# Reading the interface of a minibinder, swap by swap

The target is a DinB-like domain-containing protein from Planctomycetota, and the sequence here may be just one domain of it.

Target sequence: MNTILHSFAYTLDFLRDLLADVSPADMVAQPPGTANHPAWLVGHLTFSCQELGGVVGLTPWLPKIWALQFGPGSTPVADVKAYEPKTLLLDRLRDAQTRIATAVAALDDEALDSIFPEVTLRNVFPTVRHALTQVLLGHTSYHVGQLAVWRKAAGLPTLGRSFQ

The starting design, an 89-residue minibinder: SFYKSRSLIEVVVEIRSTTKDGTRTVRDTLDVDAIGKDLNDDKFIKALMAKIEAATQKLLDKNGFKRKDSVVRRKVNPVPDPDDDDDDN

A model of the two together, with the target as the first chain:
């Protein structure tokens, strides 16, 4: 899991770089060809950490309405007042990142290779390791990719580290 | 606090159903009285989620849609607080 946790942290640092020059008002902007805006993407990734945390023994900690606002099937609202300020959303993402990374780093191979607890998802995630890998690496990269496309559609300069 | 509501919540439920005959999209709106409610309150949020599920199932049934053929999305529109000033008359 160490390499996956490294990639998770690296990808979220790239997300922070993509948002560094985004104004609070533009956190809810939806340029043509985009739907998911930065406020929703940050909240959704944060909430996904809480959902994943349930698999590794974490008790939920986010506001209860976040399940409706950011959970599966939720849709972005084009109103900055519907969301916490940019700085607070990013602080919650960092807190969620720390919580999930700490919990996953504490798992041994027996726990990681155990059968995924939700029976209806075992065809997708046979073990806890499969679910952690998909969410920390795949799901995170998918949504940071959406943010990179959003940034380009918003007319902001392309950012990249040497290999992104 | 930010999560204490002083207004209605508008929930838009959207169902896109794809069958062999094509794709249809239907919508319904649920207005929820959230005045004085704490959006961090587990009992209130569970009740709200149950109302949304009931409205979703009703909309599926009305249109003859099956869940397996459908993508259900929702938009929760918390109303910004001009309601702090509603009684200024």
């Amino acid at each position: 899991m160490n390499t996956i946790l490294h990639s998770f942290a690296y990808t979220l640092d790239f997300l922070r770089d993509l948002l560094a020059d985004v104004s609070p008002a533009d956190m809810v902007a939806q340029p043509p060809g985009t739907a998911n805006h930065p406020a929703w993407l940050v909240g959704h990734l944060t909430f996904s950490c809480q959902e994943l945390g349930g698999v590794v023994g974490l008790t939920p900690w986010l506001p209860k309405i976040w399940a409706l606002q950011f959970g599966p099937g939720s849709t972005p609202v084009a109103d900055v007042k519907a969301y916490e300020p940019k700085t607070l959303l990013l602080d919650r993402l960092r807190d969620a990142q720390t919580r999930i990374a700490t919990a996953v780093a504490a798992l041994d191979d027996e726990a990681l290779d155990s059968i995924f607890p939700e029976v209806t998802l075992r065809n997708v995630f046979p073990t806890v390791r499969h679910a952690l890998t998909q969410v920390l690496l795949g799901h995170t990269s998918y949504h940071v990719g959406q943010l990179a496309v959003w940034r380009k559609a918003a007319g902001l300069p392309t950012l990249g580290r040497s290999f992104q | 606090s930010f999560y204490k509501s002083r207004s209605l919540i508008e929930v838009v439920v959207e169902i896109r159903s794809t069958t062999k005959d094509g794709t249809r999209t239907v919508r319904d709106t649920l207005d929820v009285d959230a005045i004085g409610k704490d959006l961090n309150d587990d009992k209130f949020i569970k009740a709200l989620m149950a109302k949304i599920e009931a409205a979703t199932q009703k909309l599926l049934d009305k249109n003859g849609f099956k869940r397996k053929d459908s993508v259900v999305r929702r938009k929760v529109n918390p109303v910004p607080d001009p309601d702090d000033d509603d009684d200024d008359n």

The site on the target includes a helical stretch bearing Lys64, Ile65 and Leu68, a loop from Pro72 to Val77, and a patch from Lys81 to Glu84. All structures and effects on binding described here come from computer prediction, not laboratory measurement. Each candidate is built from the parent sequence, meaning the best design so far, and compared with it.

## Candidate 1: Y3F/D42Q/I45K

The binder's loop residue Tyr3 lies against target Pro63, Ile65, Trp66 and Glu84, hydrogen bonding to the last two. In the binder's helix, Asp42 forms a salt bridge with target Lys64, while Ile45 touches target Lys64 and Ile65.

Against the parent sequence, these swaps are predicted to leave a far poorer binder, and they are dropped. No reliable bound arrangement emerges. Removing a hydroxyl and a salt bridge while placing a positive charge near a lysine could all contribute.

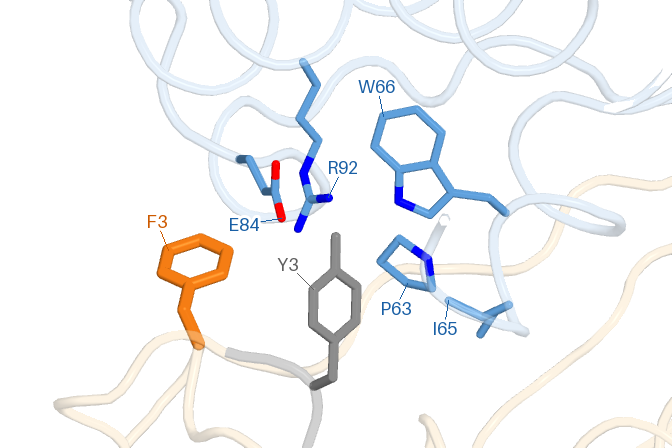
Y3F laid onto the parent's pose, with the old side chain gray, the new one orange, and target Pro63, Ile65, Trp66 and Glu84 blue. Each close-up shows one of several predicted models, with close polar atoms joined by dashes; the text follows the consensus of the predictions, so the two can differ.

## Candidate 2: E10K

Glu10, in the binder's first strand, has no consistent contact with the target. This swap reverses its charge.

The prediction for E10K reads: probably a better binder. It becomes the parent sequence. Lys10 makes no consistent contact either, so the contacts do not explain the gain.

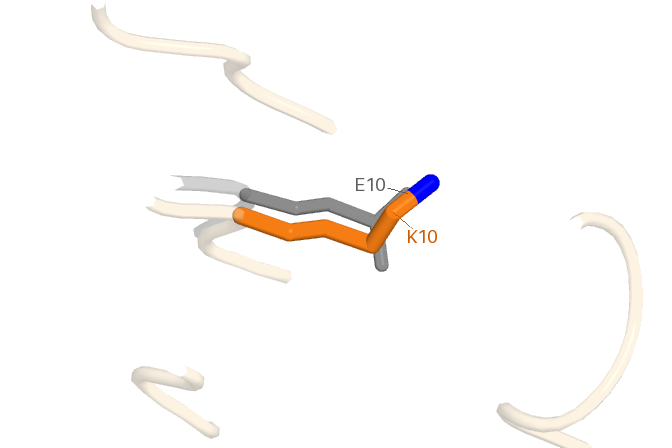
E10K, with no target residue near enough to draw.

## Candidate 3: L39I/I45T/R74K

The binder's loop residue Leu39 touches target Ile65 and shares a backbone hydrogen bond with it. Binder Ile45 meets target Lys64 and Ile65. Arg74, in the binder's third strand, rests on target Leu68 and bonds to the backbone of target Ala67 and Pro72.

I'd call this trio neutral for predicted binding, so the parent stays. Ile39 loses the backbone bond, Thr45 loses target Ile65, and Lys74 keeps only its main-chain bonds to target Gly73 and Thr75. New contacts elsewhere, including binder Phe2 against target Ala82, may compensate.

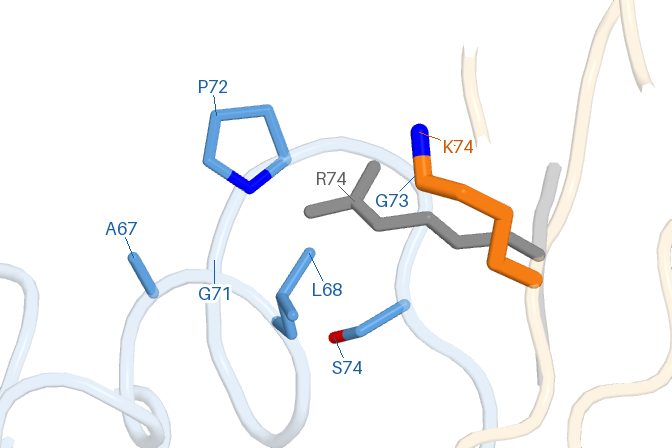
R74K beside target Ala67, Leu68, Pro72 and Gly73.

## Candidate 4: I52M/N77P/P78R

Ile52 in the binder's helix touches target Leu68. On the third strand, Asn77 and Pro78 meet target Val77 and Ala82, respectively.

The change seems to hurt predicted binding badly and is discarded. Met52 and Arg78 keep their partners, but Pro77 leaves target Val77 and only grazes Ala82. Proline restricts the backbone, so moving one along the strand may distort it.

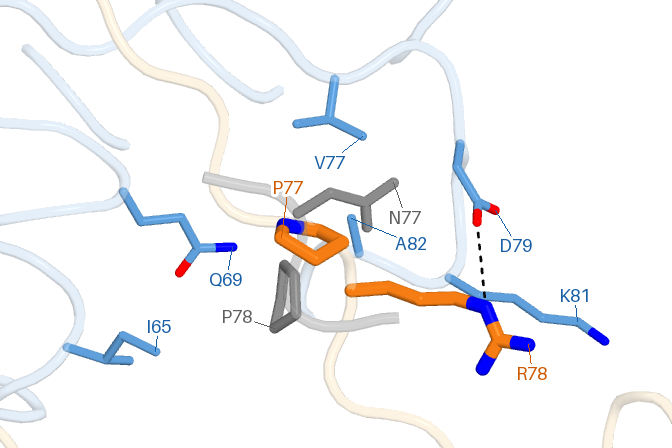
P78R and N77P near target Ile65, Gln69, Val77 and Ala82.

## Candidate 5: M49Q

Met49 in the binder's helix lies against target Ala67 and Leu68.

What M49Q does, basically, is leave predicted binding about where it was, and the parent is retained. Gln49 gives up target Ala67 but still reaches Leu68. Its methylene groups probably supply enough packing despite the polar tip.

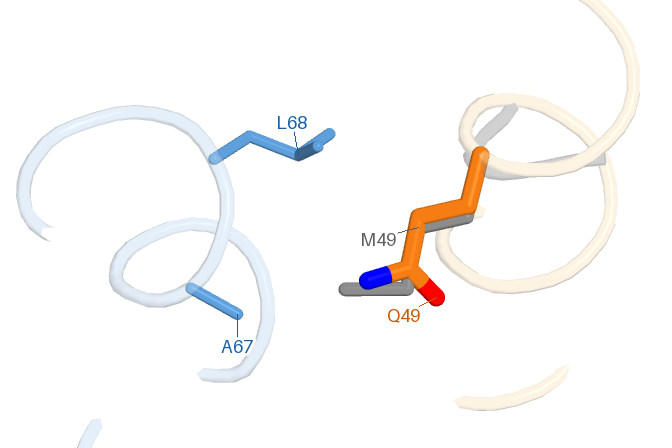
M49Q beside target Ala67 and Leu68.

## Candidate 6: D41S/L48R/M49Q

The binder's loop residue Asp41 just brushes target Lys64. In its helix, Leu48 and Met49 both touch target Leu68, with Met49 also reaching target Ala67.

Compared with the parent sequence, this is predicted to be a much poorer binder and is dropped. It has no dependable placement on the target. Since M49Q alone is neutral, suspicion falls on the other swaps, particularly L48R, which puts a charge into a hydrophobic contact.

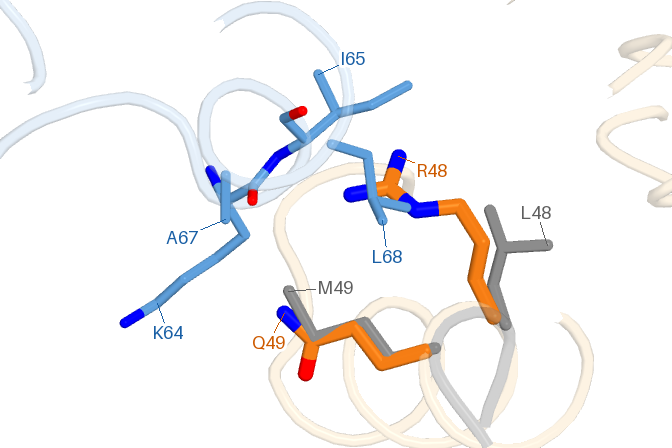
M49Q and L48R laid onto the parent's pose, near target Lys64, Ile65, Ala67 and Leu68.

## Candidate 7: F2H/L39F/I52V

Phe2, in the binder's opening loop, rests against target Tyr83 and Glu84. Binder Leu39 and Ile52 touch target Ile65 and Leu68, respectively.

The computed verdict: probably a far worse binder, so the parent stays. His2 keeps its partners and Phe39 adds a backbone bond to target Lys64, but the shorter Val52 no longer reaches target Leu68. That gap or the more polar ring at position 2 could be responsible.

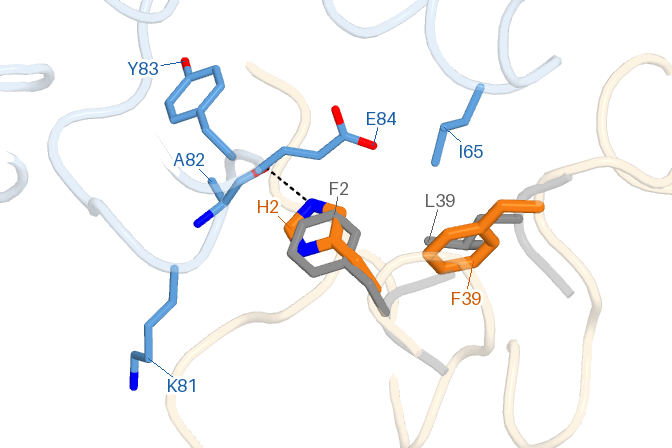
F2H and L39F with target Ile65, Ala82, Tyr83 and Glu84.

## Candidate 8: N77E

Asn77, on the binder's third strand, sits against target Val77.

I'd call N77E a loser for predicted binding, and it is not kept. Glu77 still touches that valine, but binder Val79 loses target Lys81 and Ala82. The longer, charged side chain may unsettle this end of the strand.

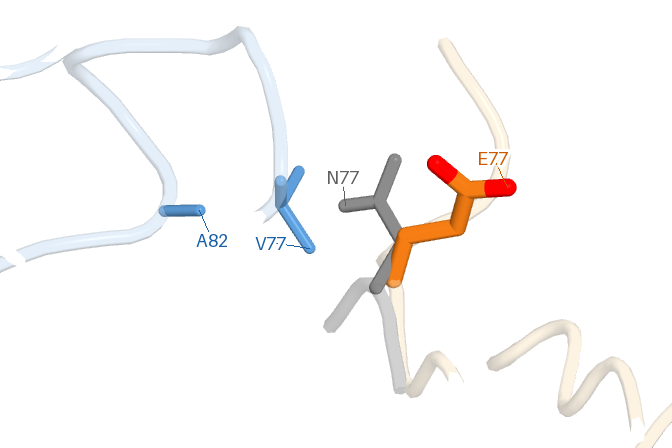
N77E beside target Val77 and Ala82.

## Candidate 9: R74K

Binder Arg74 uses its side chain to touch target Leu68 and hydrogen bond to the backbone of target Ala67 and Pro72.

On its own, R74K seems to do little to predicted binding, and the parent stands. Lys74 loses those contacts but keeps its main-chain bonds to target Gly73 and Thr75. This suggests that backbone pairing matters more here than arginine's tip.

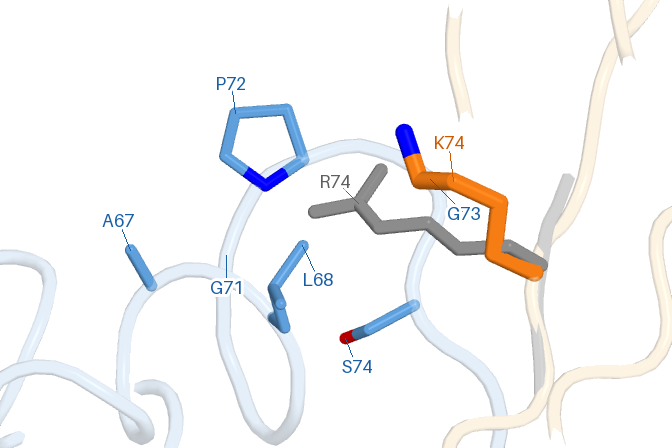
R74K with target Ala67, Leu68 and the loop from Gly71 to Ser74.

## Candidate 10: I35K/M49Q/R74H

The binder's loop residue Ile35 has no lasting target contact. Binder Met49 and Arg74 both engage target Ala67 and Leu68, and Arg74 also bonds to the target's loop.

What this trio does, basically, is boost predicted binding, and it becomes the parent sequence. Lys35 makes no lasting contact, and Gln49 keeps target Leu68. His74 preserves the backbone pairing, bonds to target Leu68's backbone and nestles against target Gly73 and Ser74. Binder Arg6 gains a bond to target Lys81's backbone. A compact ring may suit this loop, but R74H cannot be credited separately from its companions.

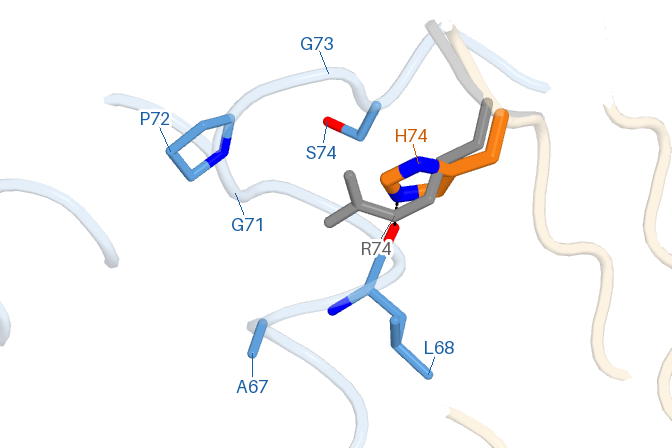
R74H beside target Leu68, Pro72, Gly73 and Ser74.

## Candidate 11: K75I/P78R/D85E

On the binder's third strand, Lys75 lies along target Pro76 and Val77, while Pro78 now meets target Ile65, Gln69 and Ala82. Asp85, in the binder's tail, grazes target Lys81.

Against the parent sequence, these swaps are predicted to give a poorer binder and are set aside. Ile75 shifts to target Thr75, and neither Arg78 nor Glu85 holds a contact. Both candidates containing P78R fare worse, hinting that proline's shape is useful, though neither isolates it.

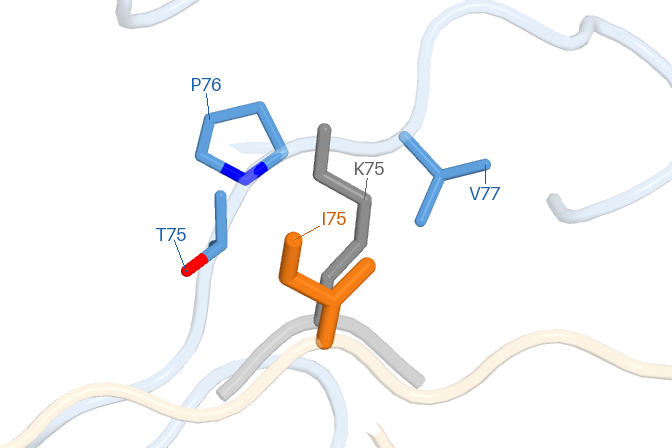
K75I beside target Thr75, Pro76 and Val77.

## Candidate 12: F2T/Y3I/L39I

Binder Phe2 covers target Ala82, Tyr83 and Glu84. Its neighbor Tyr3 hydrogen bonds to target Trp66 and Glu84, and binder Leu39 pairs with target Ile65.

The prediction here: probably a much worse binder, and the swaps are dropped. Thr2 and Ile3 make no stable contact, while Ile39 only skims target Ile65. Small branched side chains likely cannot span the surface the rings cover.

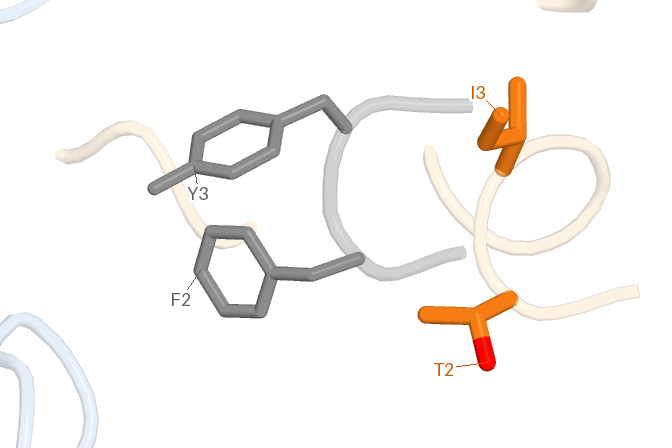
Y3I and F2T, with the old binder laid onto the new pose and no target residue near enough to draw.

## Candidate 13: F2Y/N77L/P78A

Binder Phe2 sits on target Ala82 through Glu84. Binder Asn77 touches target Val77, and binder Pro78 meets target Ile65, Gln69 and Ala82.

I'd call this set a heavy loser for predicted binding, so the parent remains. Tyr2 trades its packing for a hydrogen bond to target Ala82's backbone, Leu77 moves onto that same alanine, and Ala78 loses contact. Reduced packing in both regions plausibly outweighs the new bond.

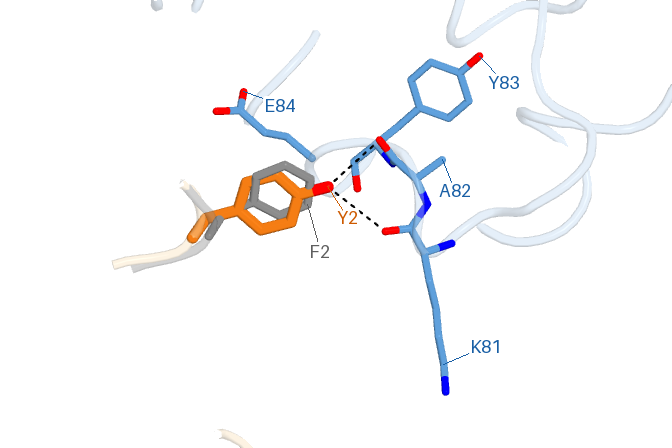
F2Y beside target Lys81, Ala82, Tyr83 and Glu84.

## Candidate 14: D41Y/L48Y/N77A

Binder Asp41 lightly touches target Lys64, while binder Leu48 and Asn77 rest on target Leu68 and Val77, respectively.

This change seems to hurt predicted binding greatly and is discarded. Tyr41 reaches target Gln50 and Pro60, Tyr48 bonds to target Ala67's backbone, and Ala77 loses contact. The binder shifts, breaking the bond from its Tyr3 to target Trp66. The bulky tyrosines may gain their contacts at the expense of the overall fit.

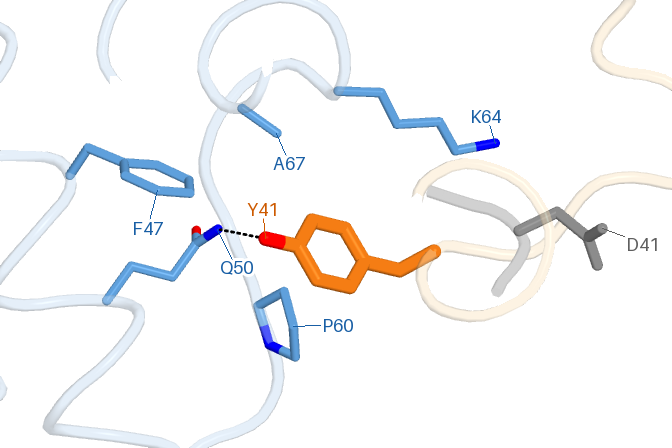
D41Y near target Phe47, Gln50, Pro60 and Lys64, with the old binder laid onto the new pose.

## Candidate 15: F2K

The ring of binder Phe2 lies across target Ala82, Tyr83 and Glu84.

What F2K does, basically, is sharply reduce predicted binding, so it is not kept. Lys2 bonds to the backbone of target Lys81 and Tyr83 but loses Ala82. Binder Arg6 loses its bond, and binder Pro78 loses target Ile65 and Ala82. Together with the histidine, threonine and tyrosine variants, this single swap suggests that the patch prefers a nonpolar ring.

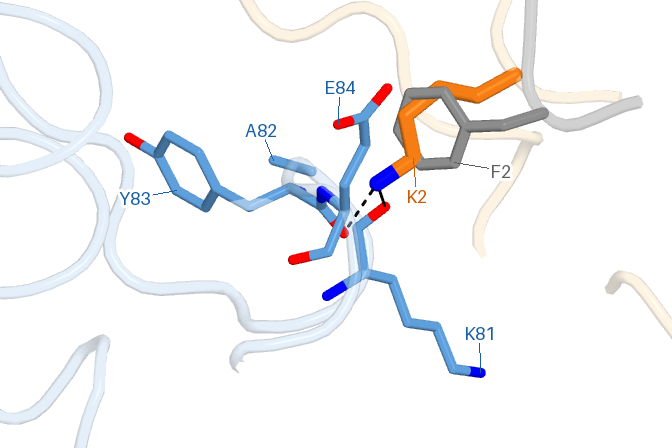
F2K beside target Lys81, Ala82, Tyr83 and Glu84.

## What this target wants

The best design is candidate 10, which carries E10K/I35K/M49Q/R74H. It is predicted to bind far better than the starting design, with a confidently modelled interface.

Final sequence: SFYKSRSLIKVVVEIRSTTKDGTRTVRDTLDVDAKGKDLNDDKFIKALQAKIEAATQKLLDKNGFKRKDSVVRHKVNPVPDPDDDDDDN

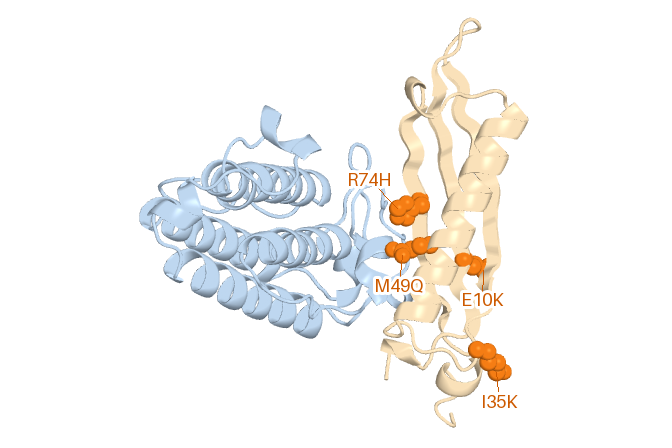
The final complex, with the target pale blue, the binder pale orange and side chains that differ from the start as orange spheres.

The predictions favor an aromatic pair in the binder's opening loop. Phe2 against target Ala82 through Glu84 has the clearest support. Tyr3 adds hydrogen bonds to target Trp66 and Glu84, though it is only ever swapped alongside other residues.

Around target Ile65 and Leu68, they favor keeping the binder's aliphatic Leu39, Ile45, Leu48, Ile52 and Val76, while position 49 tolerates glutamine. Along the target's loop, they favor backbone pairing from binder position 74, which arginine, lysine and histidine all preserve, followed by binder Lys75, Asn77 and Pro78. Both improvements also add a lysine outside the contact surface, although only E10K is tested alone.

The predictions argue against lysine at binder position 2 and glutamate at 77. Less certainly, they disfavor charge or extra bulk at 48, a shorter side chain at 52, and replacing Pro78. Several much poorer candidates gain hydrogen bonds, so a new bond should not be expected to make up for lost packing.